Designing an antibody Fv against a Paenibacillus acyl carrier protein

Greasy side chains gain from being covered, while charged ones pay for every water molecule they lose unless a polar partner takes its place. This site on an acyl carrier protein from Paenibacillus has both kinds side by side, so a binder has to cover the first without stranding the second. All structures and binding outcomes here are computed predictions, not laboratory measurements.

The target sequence: MEIDERIKPCITGIFRHRIEVDEQTNLLKVGVDSINFIRIVVALEEEFDIEIMDAAVKLDNFTSLPRIRSLIAGYLEQRGAGNE

The starting Fv: VH: EVQLQESGPSLVKPSQTLSLTCSVTGDPSRKDAWSWIRKFPGNKLEYMGYILYRGITDYHPSLKSRISITRDTSKNQHYLQLSSVTTEDTATYYCANLQDDYWGEGTLVTVSA VL: DIVLTQSPATLSVTPGDSVSLSCRASQSVGYSLHWYQQKSHESPRLLIKYASERMSGIPSRFSGSGSGTDFTLSINSVETEDFGMYFCQQSLQSPLTFGGGTKLEIK

In silico complex, binder last:
Amino acid sequence: MEIDERIKPCITGIFRHRIEVDEQTNLLKVGVDSINFIRIVVALEEEFDIEIMDAAVKLDNFTSLPRIRSLIAGYLEQRGAGNE
Amino acid sequence: EVQLQESGPSLVKPSQTLSLTCSVTGDPSRKDAWSWIRKFPGNKLEYMGYILYRGITDYHPSLKSRISITRDTSKNQHYLQLSSVTTEDTATYYCANLQDDYWGEGTLVTVSA
Amino acid sequence: DIVLTQSPATLSVTPGDSVSLSCRASQSVGYSLHWYQQKSHESPRLLIKYASERMSGIPSRFSGSGSGTDFTLSINSVETEDFGMYFCQQSLQSPLTFGGGTKLEIK
Repeated sequence: MEIDERIKPCITGIFRHRIEVDEQTNLLKVGVDSINFIRIVVALEEEFDIEIMDAAVKLDNFTSLPRIRSLIAGYLEQRGAGNE
Repeated sequence: EVQLQESGPSLVKPSQTLSLTCSVTGDPSRKDAWSWIRKFPGNKLEYMGYILYRGITDYHPSLKSRISITRDTSKNQHYLQLSSVTTEDTATYYCANLQDDYWGEGTLVTVSA
Repeated sequence: DIVLTQSPATLSVTPGDSVSLSCRASQSVGYSLHWYQQKSHESPRLLIKYASERMSGIPSRFSGSGSGTDFTLSINSVETEDFGMYFCQQSLQSPLTFGGGTKLEIK
């Protein structure tokens, strides 16, 4: 129901094995890194039909669920603000 | 199957710019990262940098003032430029996709007067 | 930069021996440590990704273990085709870095 439930598969889907992601999960410790984080970016852009700005495409923004949520919420708020 | 191949001059003079092309064939992923790595005499590997599908780059800090990685998506090519070369830049240069373990054959570039 | 220190620099062995190659990181890289093989006049080939995940087509005599700062590549019963250079590489943070390598050579 929350955007979190749409975000989580974009993260977990880049791995061949199950991982669990919650508020406390340090994504660097479960295997997100400088090589594979771009696959999370792509998955998020496809899921939410957005284009994450170039300045935000850096590993530091994808190290936790709260950081990813904050990034995505900004784009969704921007879309909703344009609806009038 | 994805294949990578480096091309460019094998001899460059000191202070000149080294320019290489990586050509990618075989249906590469359109949203991926493409890296340049070099191997020095003595079997030392150095990551130089990468370019992402939107042109975003990451460079090794020691090279940041001299390196440029660019691309032409219509040709499936990406390019390395390394300016102000010295003999210390003599190496075999590889282009690679580290995500899926695709490497070119490598090209030896000798920097010599 | 994260420095990866490989030891030993050279391993001289007879085919059939079992060996372990060490890679130590200057700070934790979690599981973001990979092992490459490079034979003379060839491009590097990824053997093990993310510490222990053997790549498709890599013989089961290769295995990896470790996390954080200490990692091991094990080769059980070395074959003549295994001689060459072995490099570890970390991908946790930029710049990506390689270890100095271990040369596996015939005794």

Binder residues carry the label VH or VL, and unlabelled residues belong to the target. Numbering runs sequentially along each chain and follows no antibody scheme.

In the starting model, the third loops of VH and VL meet around I35. VL supplies hydrogen bonds to D33, S34 and N36, while VH covers I38 and V42 and pairs with nearby charges. Each variant is built on the running best, initially this design.

The first edit is VH D100->N, at a CDR-H3 aspartate that forms a salt bridge with R39. Per the model, it probably leaves recognition of the target intact, and the running best stays as it is. The asparagine hydrogen-bonds to R39, which suggests that a neutral partner of similar shape can stand in for the charge.

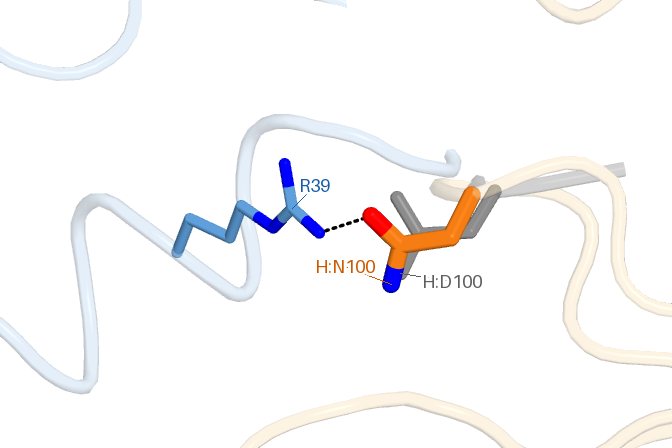
VH D100->N beside R39, with the old side chain in gray, the new one in orange and the target in blue. These views use one predicted model apiece and draw its polar contacts as dashes; the description keeps to bonds found in a majority of the models.

VL S91->E + VL L96->I changes CDR-L3. Both original residues rest against I35, and VL S91 also hydrogen-bonds to D33 and, backbone to backbone, to S34. Edited this way, the binder is predicted to bind far less strongly, so the pair is dropped. The model finds no reliable placement from which to read new contacts. A glutamate beside D33 would plausibly be repelled, though the two edits cannot be judged separately.

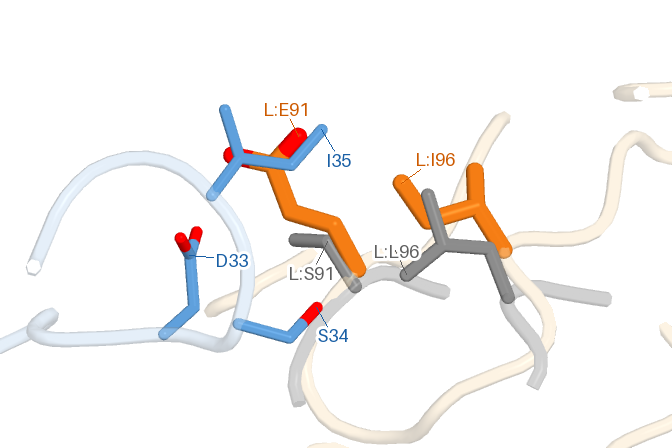
VL S91->E + VL L96->I, with D33, S34 and I35.

Next comes VH R54->I + VH Q99->G. The CDR-H2 arginine forms salt bridges with E45, E51 and D54 and a hydrogen bond to the I52 backbone. The CDR-H3 glutamine lies against I35 and R39 and bonds to the I35 backbone. The pair may render the binder less potent at binding, by the model's estimate, and is not kept. The bound arrangement becomes uncertain. Lost charge pairing, lost packing or a floppier loop could each contribute.

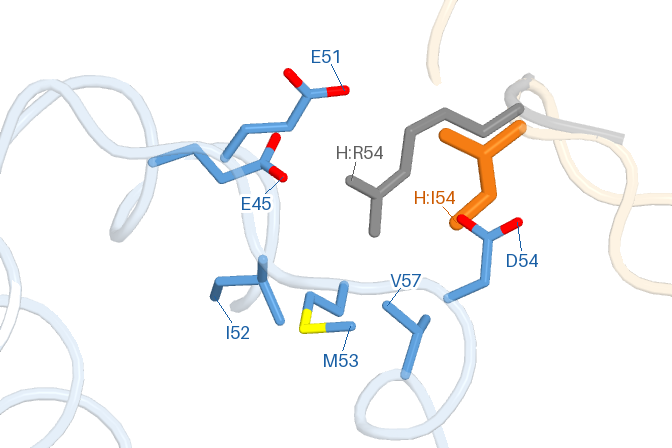
VH R54->I, with E45, E51, I52, D54 and V57.

VH R54->H + VL H34->N replaces the same salt-bridging arginine along with a CDR-L1 histidine that grazes D33. Per the model, binding moves downward relative to the running best, and both edits are discarded. Again no dependable complex emerges. Histidine is shorter than arginine and mostly neutral, so it may suit the acidic patch poorly, but the VL edit could equally be responsible.

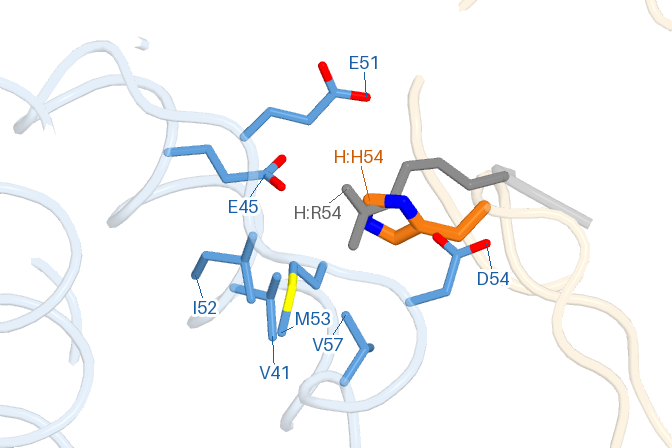
VH R54->H, with V41, E45, E51, D54 and V57.

VH L98->F + VL S91->Y puts aromatic rings at two positions that touch I35, the serine also being a partner of D33 and S34. This variant's predicted binding is far weaker than that of the running best, and it is set aside. The model cannot place it with confidence. Crowding around I35 is a reasonable guess, with either ring a possible cause.

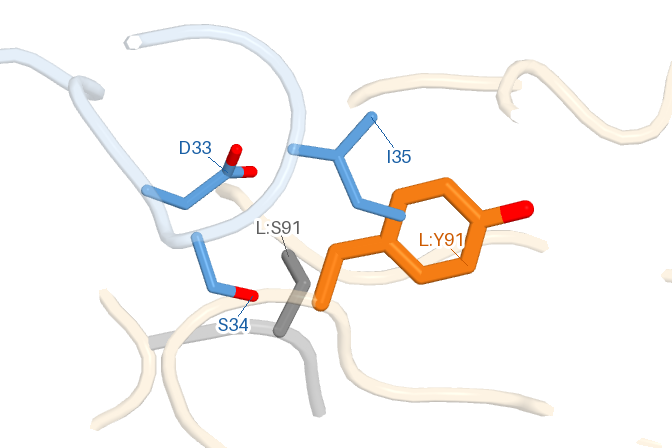
VL S91->Y, with D33, S34 and I35.

VL Y31->V shrinks a CDR-L1 tyrosine that only brushes K29. After this edit, the modelled binder holds on to the target far more tightly, and the variant becomes the running best. The valine makes just glancing contact with K29 and G31, so the contacts do not explain the gain. Perhaps a smaller side chain lets the loop settle more comfortably against the target.

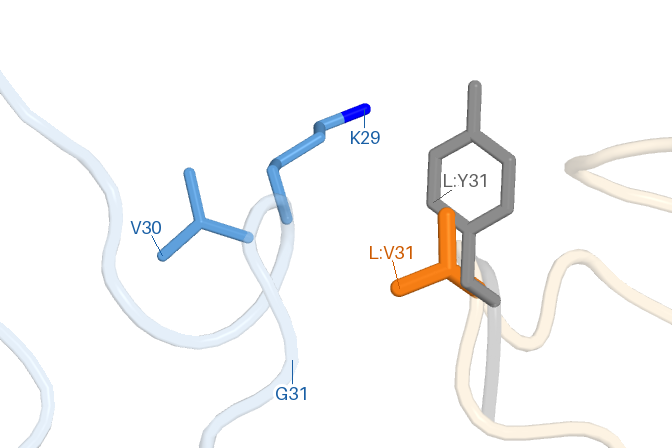
VL Y31->V, with the target's K29, V30 and G31.

VH R54->M changes only the arginine, which in the running best pairs with E45 and D54 and bonds to the I52 backbone. Per the model, recognition probably remains intact, and the arginine stays. Methionine gives up those polar links and leans on V57, while VH Q99 picks up contact with N36. Nonpolar packing may offset salt bridges whose net value is modest in water. Lost charge alone is therefore an unlikely account of the earlier isoleucine and histidine variants, where shape or the accompanying edit may matter.

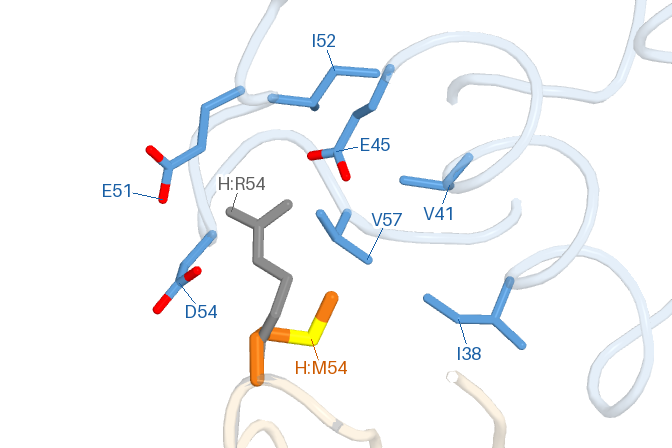
VH R54->M, with E45, I52, D54 and V57.

In VH Q99->M + VL S32->N, the glutamine being replaced touches I35 and R39 and bonds to the I35 backbone, and the CDR-L1 serine hydrogen-bonds to D33. With these edits, the binder is expected to bind far less strongly, and neither is kept. The methionine lies along I35, N36, I38 and R39. The asparagine still touches D33 but bonds to the L28 backbone instead. VL Y50 also lets go of D33, and VL S91 slips off I35. Depriving D33 of hydrogen bonds looks costly, although this pair alone cannot assign the blame.

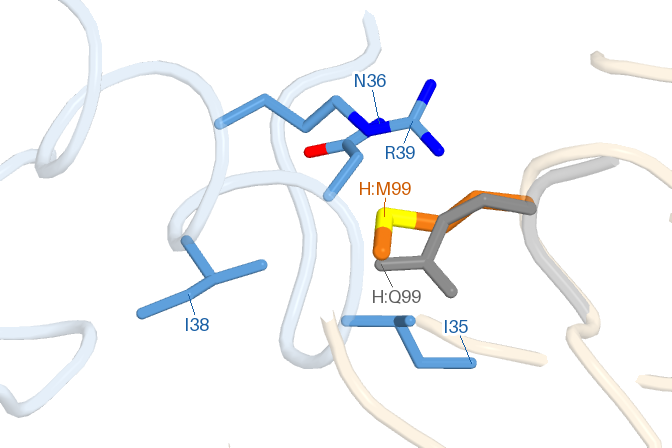
VH Q99->M, with I35, N36, I38 and R39.

VL L92->K alters a CDR-L3 leucine whose side chain sits against L28 and whose backbone bonds to S34. The prediction is that this may render the binder far less potent at binding, so the leucine stays. Lysine preserves the backbone bond but loses the packing on L28. A charged tip is probably a poor replacement in a leucine-to-leucine contact.

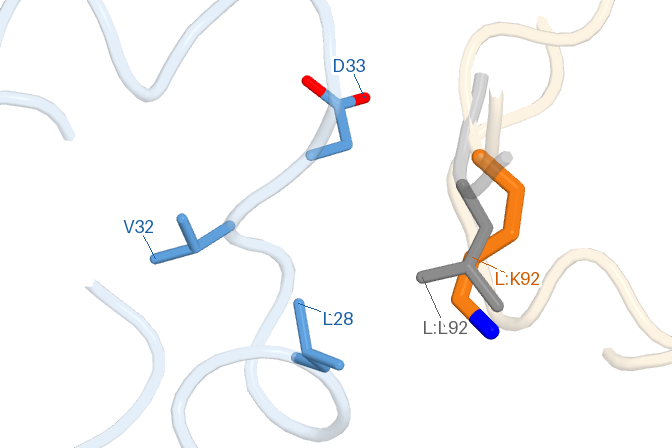
VL L92->K, with L28, V32 and D33.

VL L92->H tries a ring in place of that same leucine next to L28. Per the model, binding moves downward, and the edit is dropped. Histidine only skims L28, D33, S34 and L59, and the backbone bond to S34 is gone. Both replacements are more polar and lose close packing with L28, which points to a need for a well-fitting hydrophobic side chain.

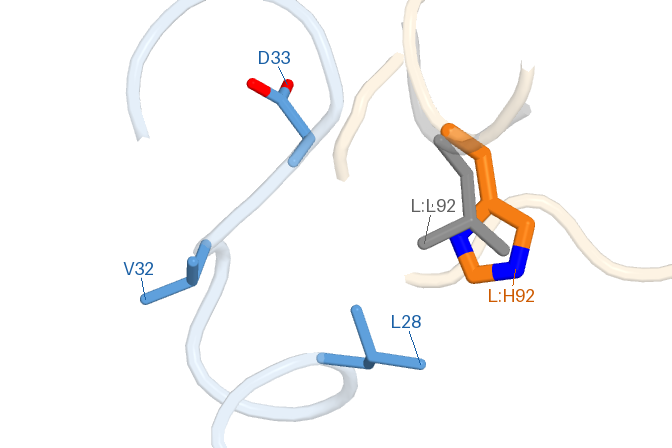
VL L92->H, with L28, V32 and D33.

VL S91->D replaces the serine that bonds to D33 and S34 and touches I35. Computed binding for this variant is far weaker than that of the running best, which stands. There is no trustworthy structure to inspect, but the chemistry suggests a reason. A hydroxyl can donate a hydrogen bond to D33, whereas a carboxylate cannot and brings a like charge. The earlier glutamate variant fits this reading too.

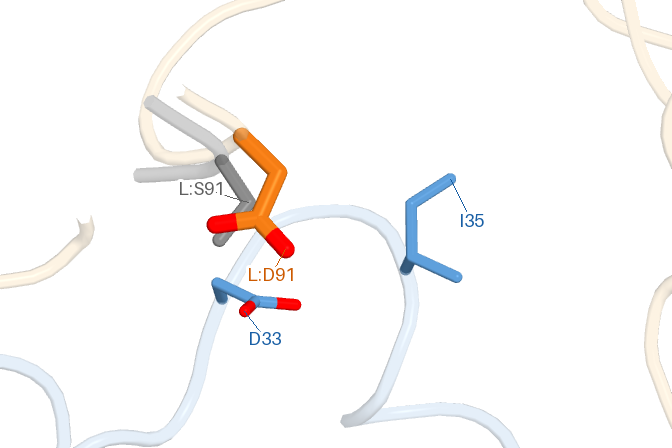
VL S91->D, with D33 and I35.

VL S32->N now appears alone, at the CDR-L1 serine that hydrogen-bonds to D33. After this edit, the binder is predicted to hold the target far more loosely, and the serine is retained. Asparagine again bonds to the L28 backbone, here while touching G31 and D33. VL Y50 loses D33 and meets F15, and VL L92 loses its backbone bond to S34 as VL S91 gains one. This edit is thus enough for a large loss without VH Q99->M, probably because the longer side chain disturbs the network around D33.

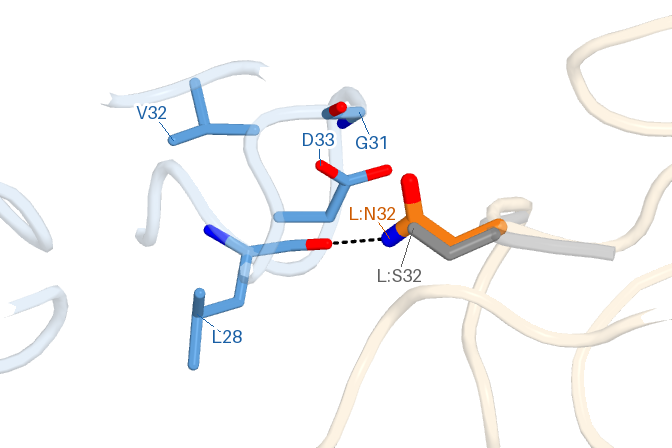
VL S32->N, with L28, G31, V32 and D33.

VL S94->L enlarges a CDR-L3 serine that hardly reaches S34. Per the model, it probably enhances recognition of the target, and it joins VL Y31->V in the running best. The leucine packs against S34. It likely fills space that the serine leaves open, adding buried surface next to the existing hydrogen bonds.

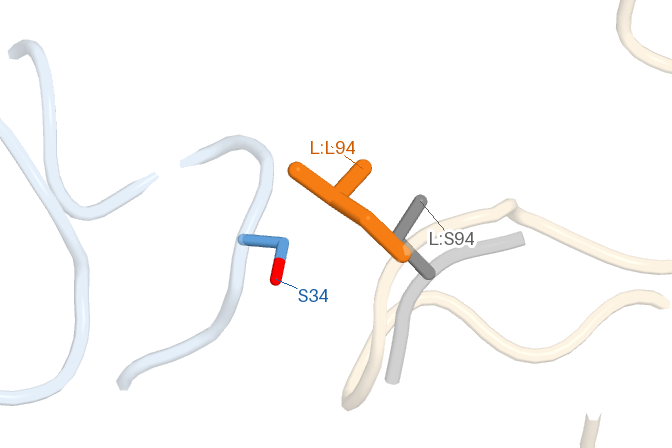
VL S94->L, with S34.

VL S91->Y is tried by itself, where the serine bonds to D33 and S34 and now nestles against both D33 and I35. So edited, the binder is predicted to bind far less strongly, and the variant is discarded. Tyrosine keeps the packing and the backbone bond to S34, and VH Y50 gains contact with I35. However, D33 loses its hydrogen bonds from both this position and VL Y50. Tyrosine has a hydroxyl too, but apparently carries it too far out to do serine's job.

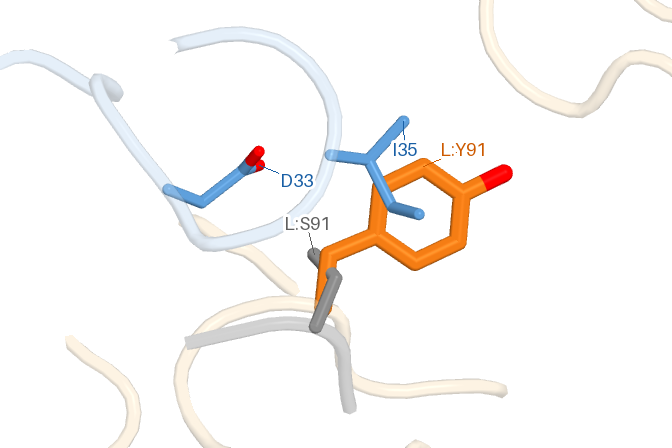
VL S91->Y, with D33 and I35.

VH R30->I + VL G30->Y edits CDR-H1 and CDR-L1 at positions with no lasting target contact. In the model, the pair may render the binder more potent at binding, and both edits pass into the running best. The tyrosine lies against L28 and K29, the isoleucine still has no steady partner, and VH Q99 loses its bond to the I35 backbone. The ring's new packing is a plausible source of the gain, but neither edit is tested alone.

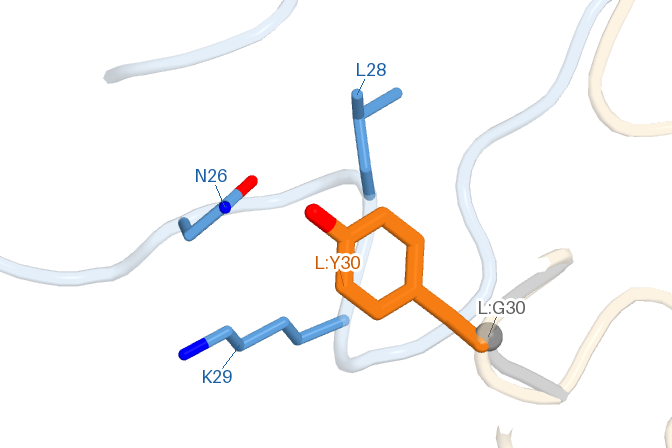
VL G30->Y, with N26, L28 and K29.

VH Q99->R replaces a glutamine that now rests against I35, N36 and R39. Per the model, binding moves neither up nor down, and the glutamine stays. Arginine keeps those contacts but brings a positive charge close to R39, which loses its salt bridges to VH D32 and VH D100 and gains a bond to the VH K31 backbone. The retained packing and new bond may compensate, or those salt bridges may simply be worth little.

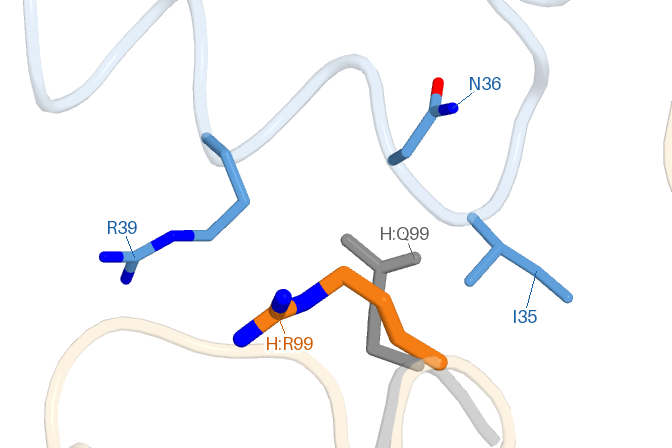
VH Q99->R, with I35, N36 and R39.

VH Q99->Y puts a ring in the same spot beside I35, N36 and R39. This variant's predicted binding is on par with that of the running best, so it is not adopted. Tyrosine keeps the packing and adds a hydrogen bond to the I14 backbone. That bond may do little more than replace one to water, and the position seems to accept quite different large side chains.

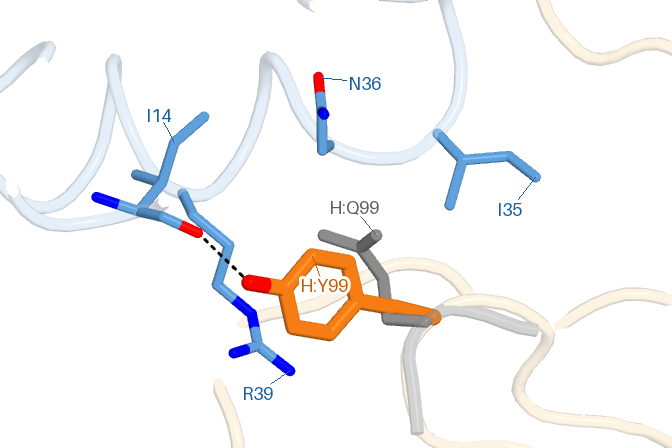
VH Q99->Y, with I14, I35, N36 and R39.

The best design overall carries VH R30->I + VL G30->Y + VL Y31->V + VL S94->L. It is predicted to bind far better than the starting Fv, and its interface is modelled with confidence.

Its sequence: VH: EVQLQESGPSLVKPSQTLSLTCSVTGDPSIKDAWSWIRKFPGNKLEYMGYILYRGITDYHPSLKSRISITRDTSKNQHYLQLSSVTTEDTATYYCANLQDDYWGEGTLVTVSA VL: DIVLTQSPATLSVTPGDSVSLSCRASQSVYVSLHWYQQKSHESPRLLIKYASERMSGIPSRFSGSGSGTDFTLSINSVETEDFGMYFCQQSLQLPLTFGGGTKLEIK

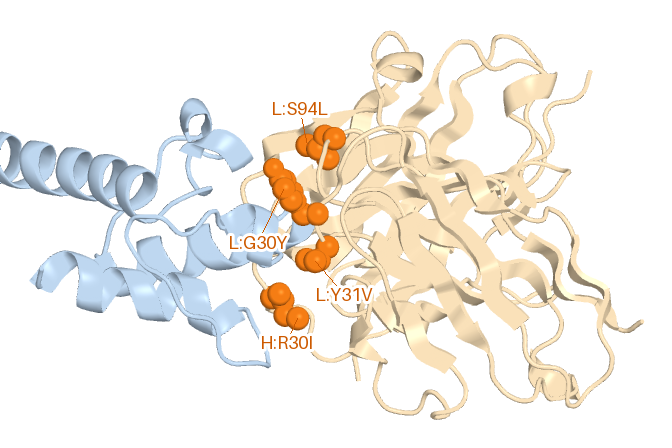
The whole final complex, with the target in pale blue, the binder in pale orange and the side chains that differ from the start as orange spheres.

What the predictions favor above all is a close polar fit around D33 and S34. That means small hydrogen-bond donors at VL S32 and VL S91, with VL Y50 left in reach of D33. Around this core they favor hydrophobic cover, with VL L92 on L28 and VL L94 on S34. Valine is much preferred to tyrosine at VL position 31, for unclear reasons, and VL Y30 on L28 and K29 is favored in company with VH I30. VH L98 and VL L96 flank I35, and VH L52 and VH Y53 cover I38, though no variant isolates their contributions.

The VH salt bridges look more negotiable, since methionine can replace VH R54 and asparagine can replace VH D100 with little predicted change, and VH Q99 likewise tolerates arginine or tyrosine. The changes the predictions warn against most clearly are an acid or a bulky ring at VL S91, asparagine at VL S32, and a charged or polar side chain at VL L92. On this target, extra packing appears to pay only when D33 keeps its partners.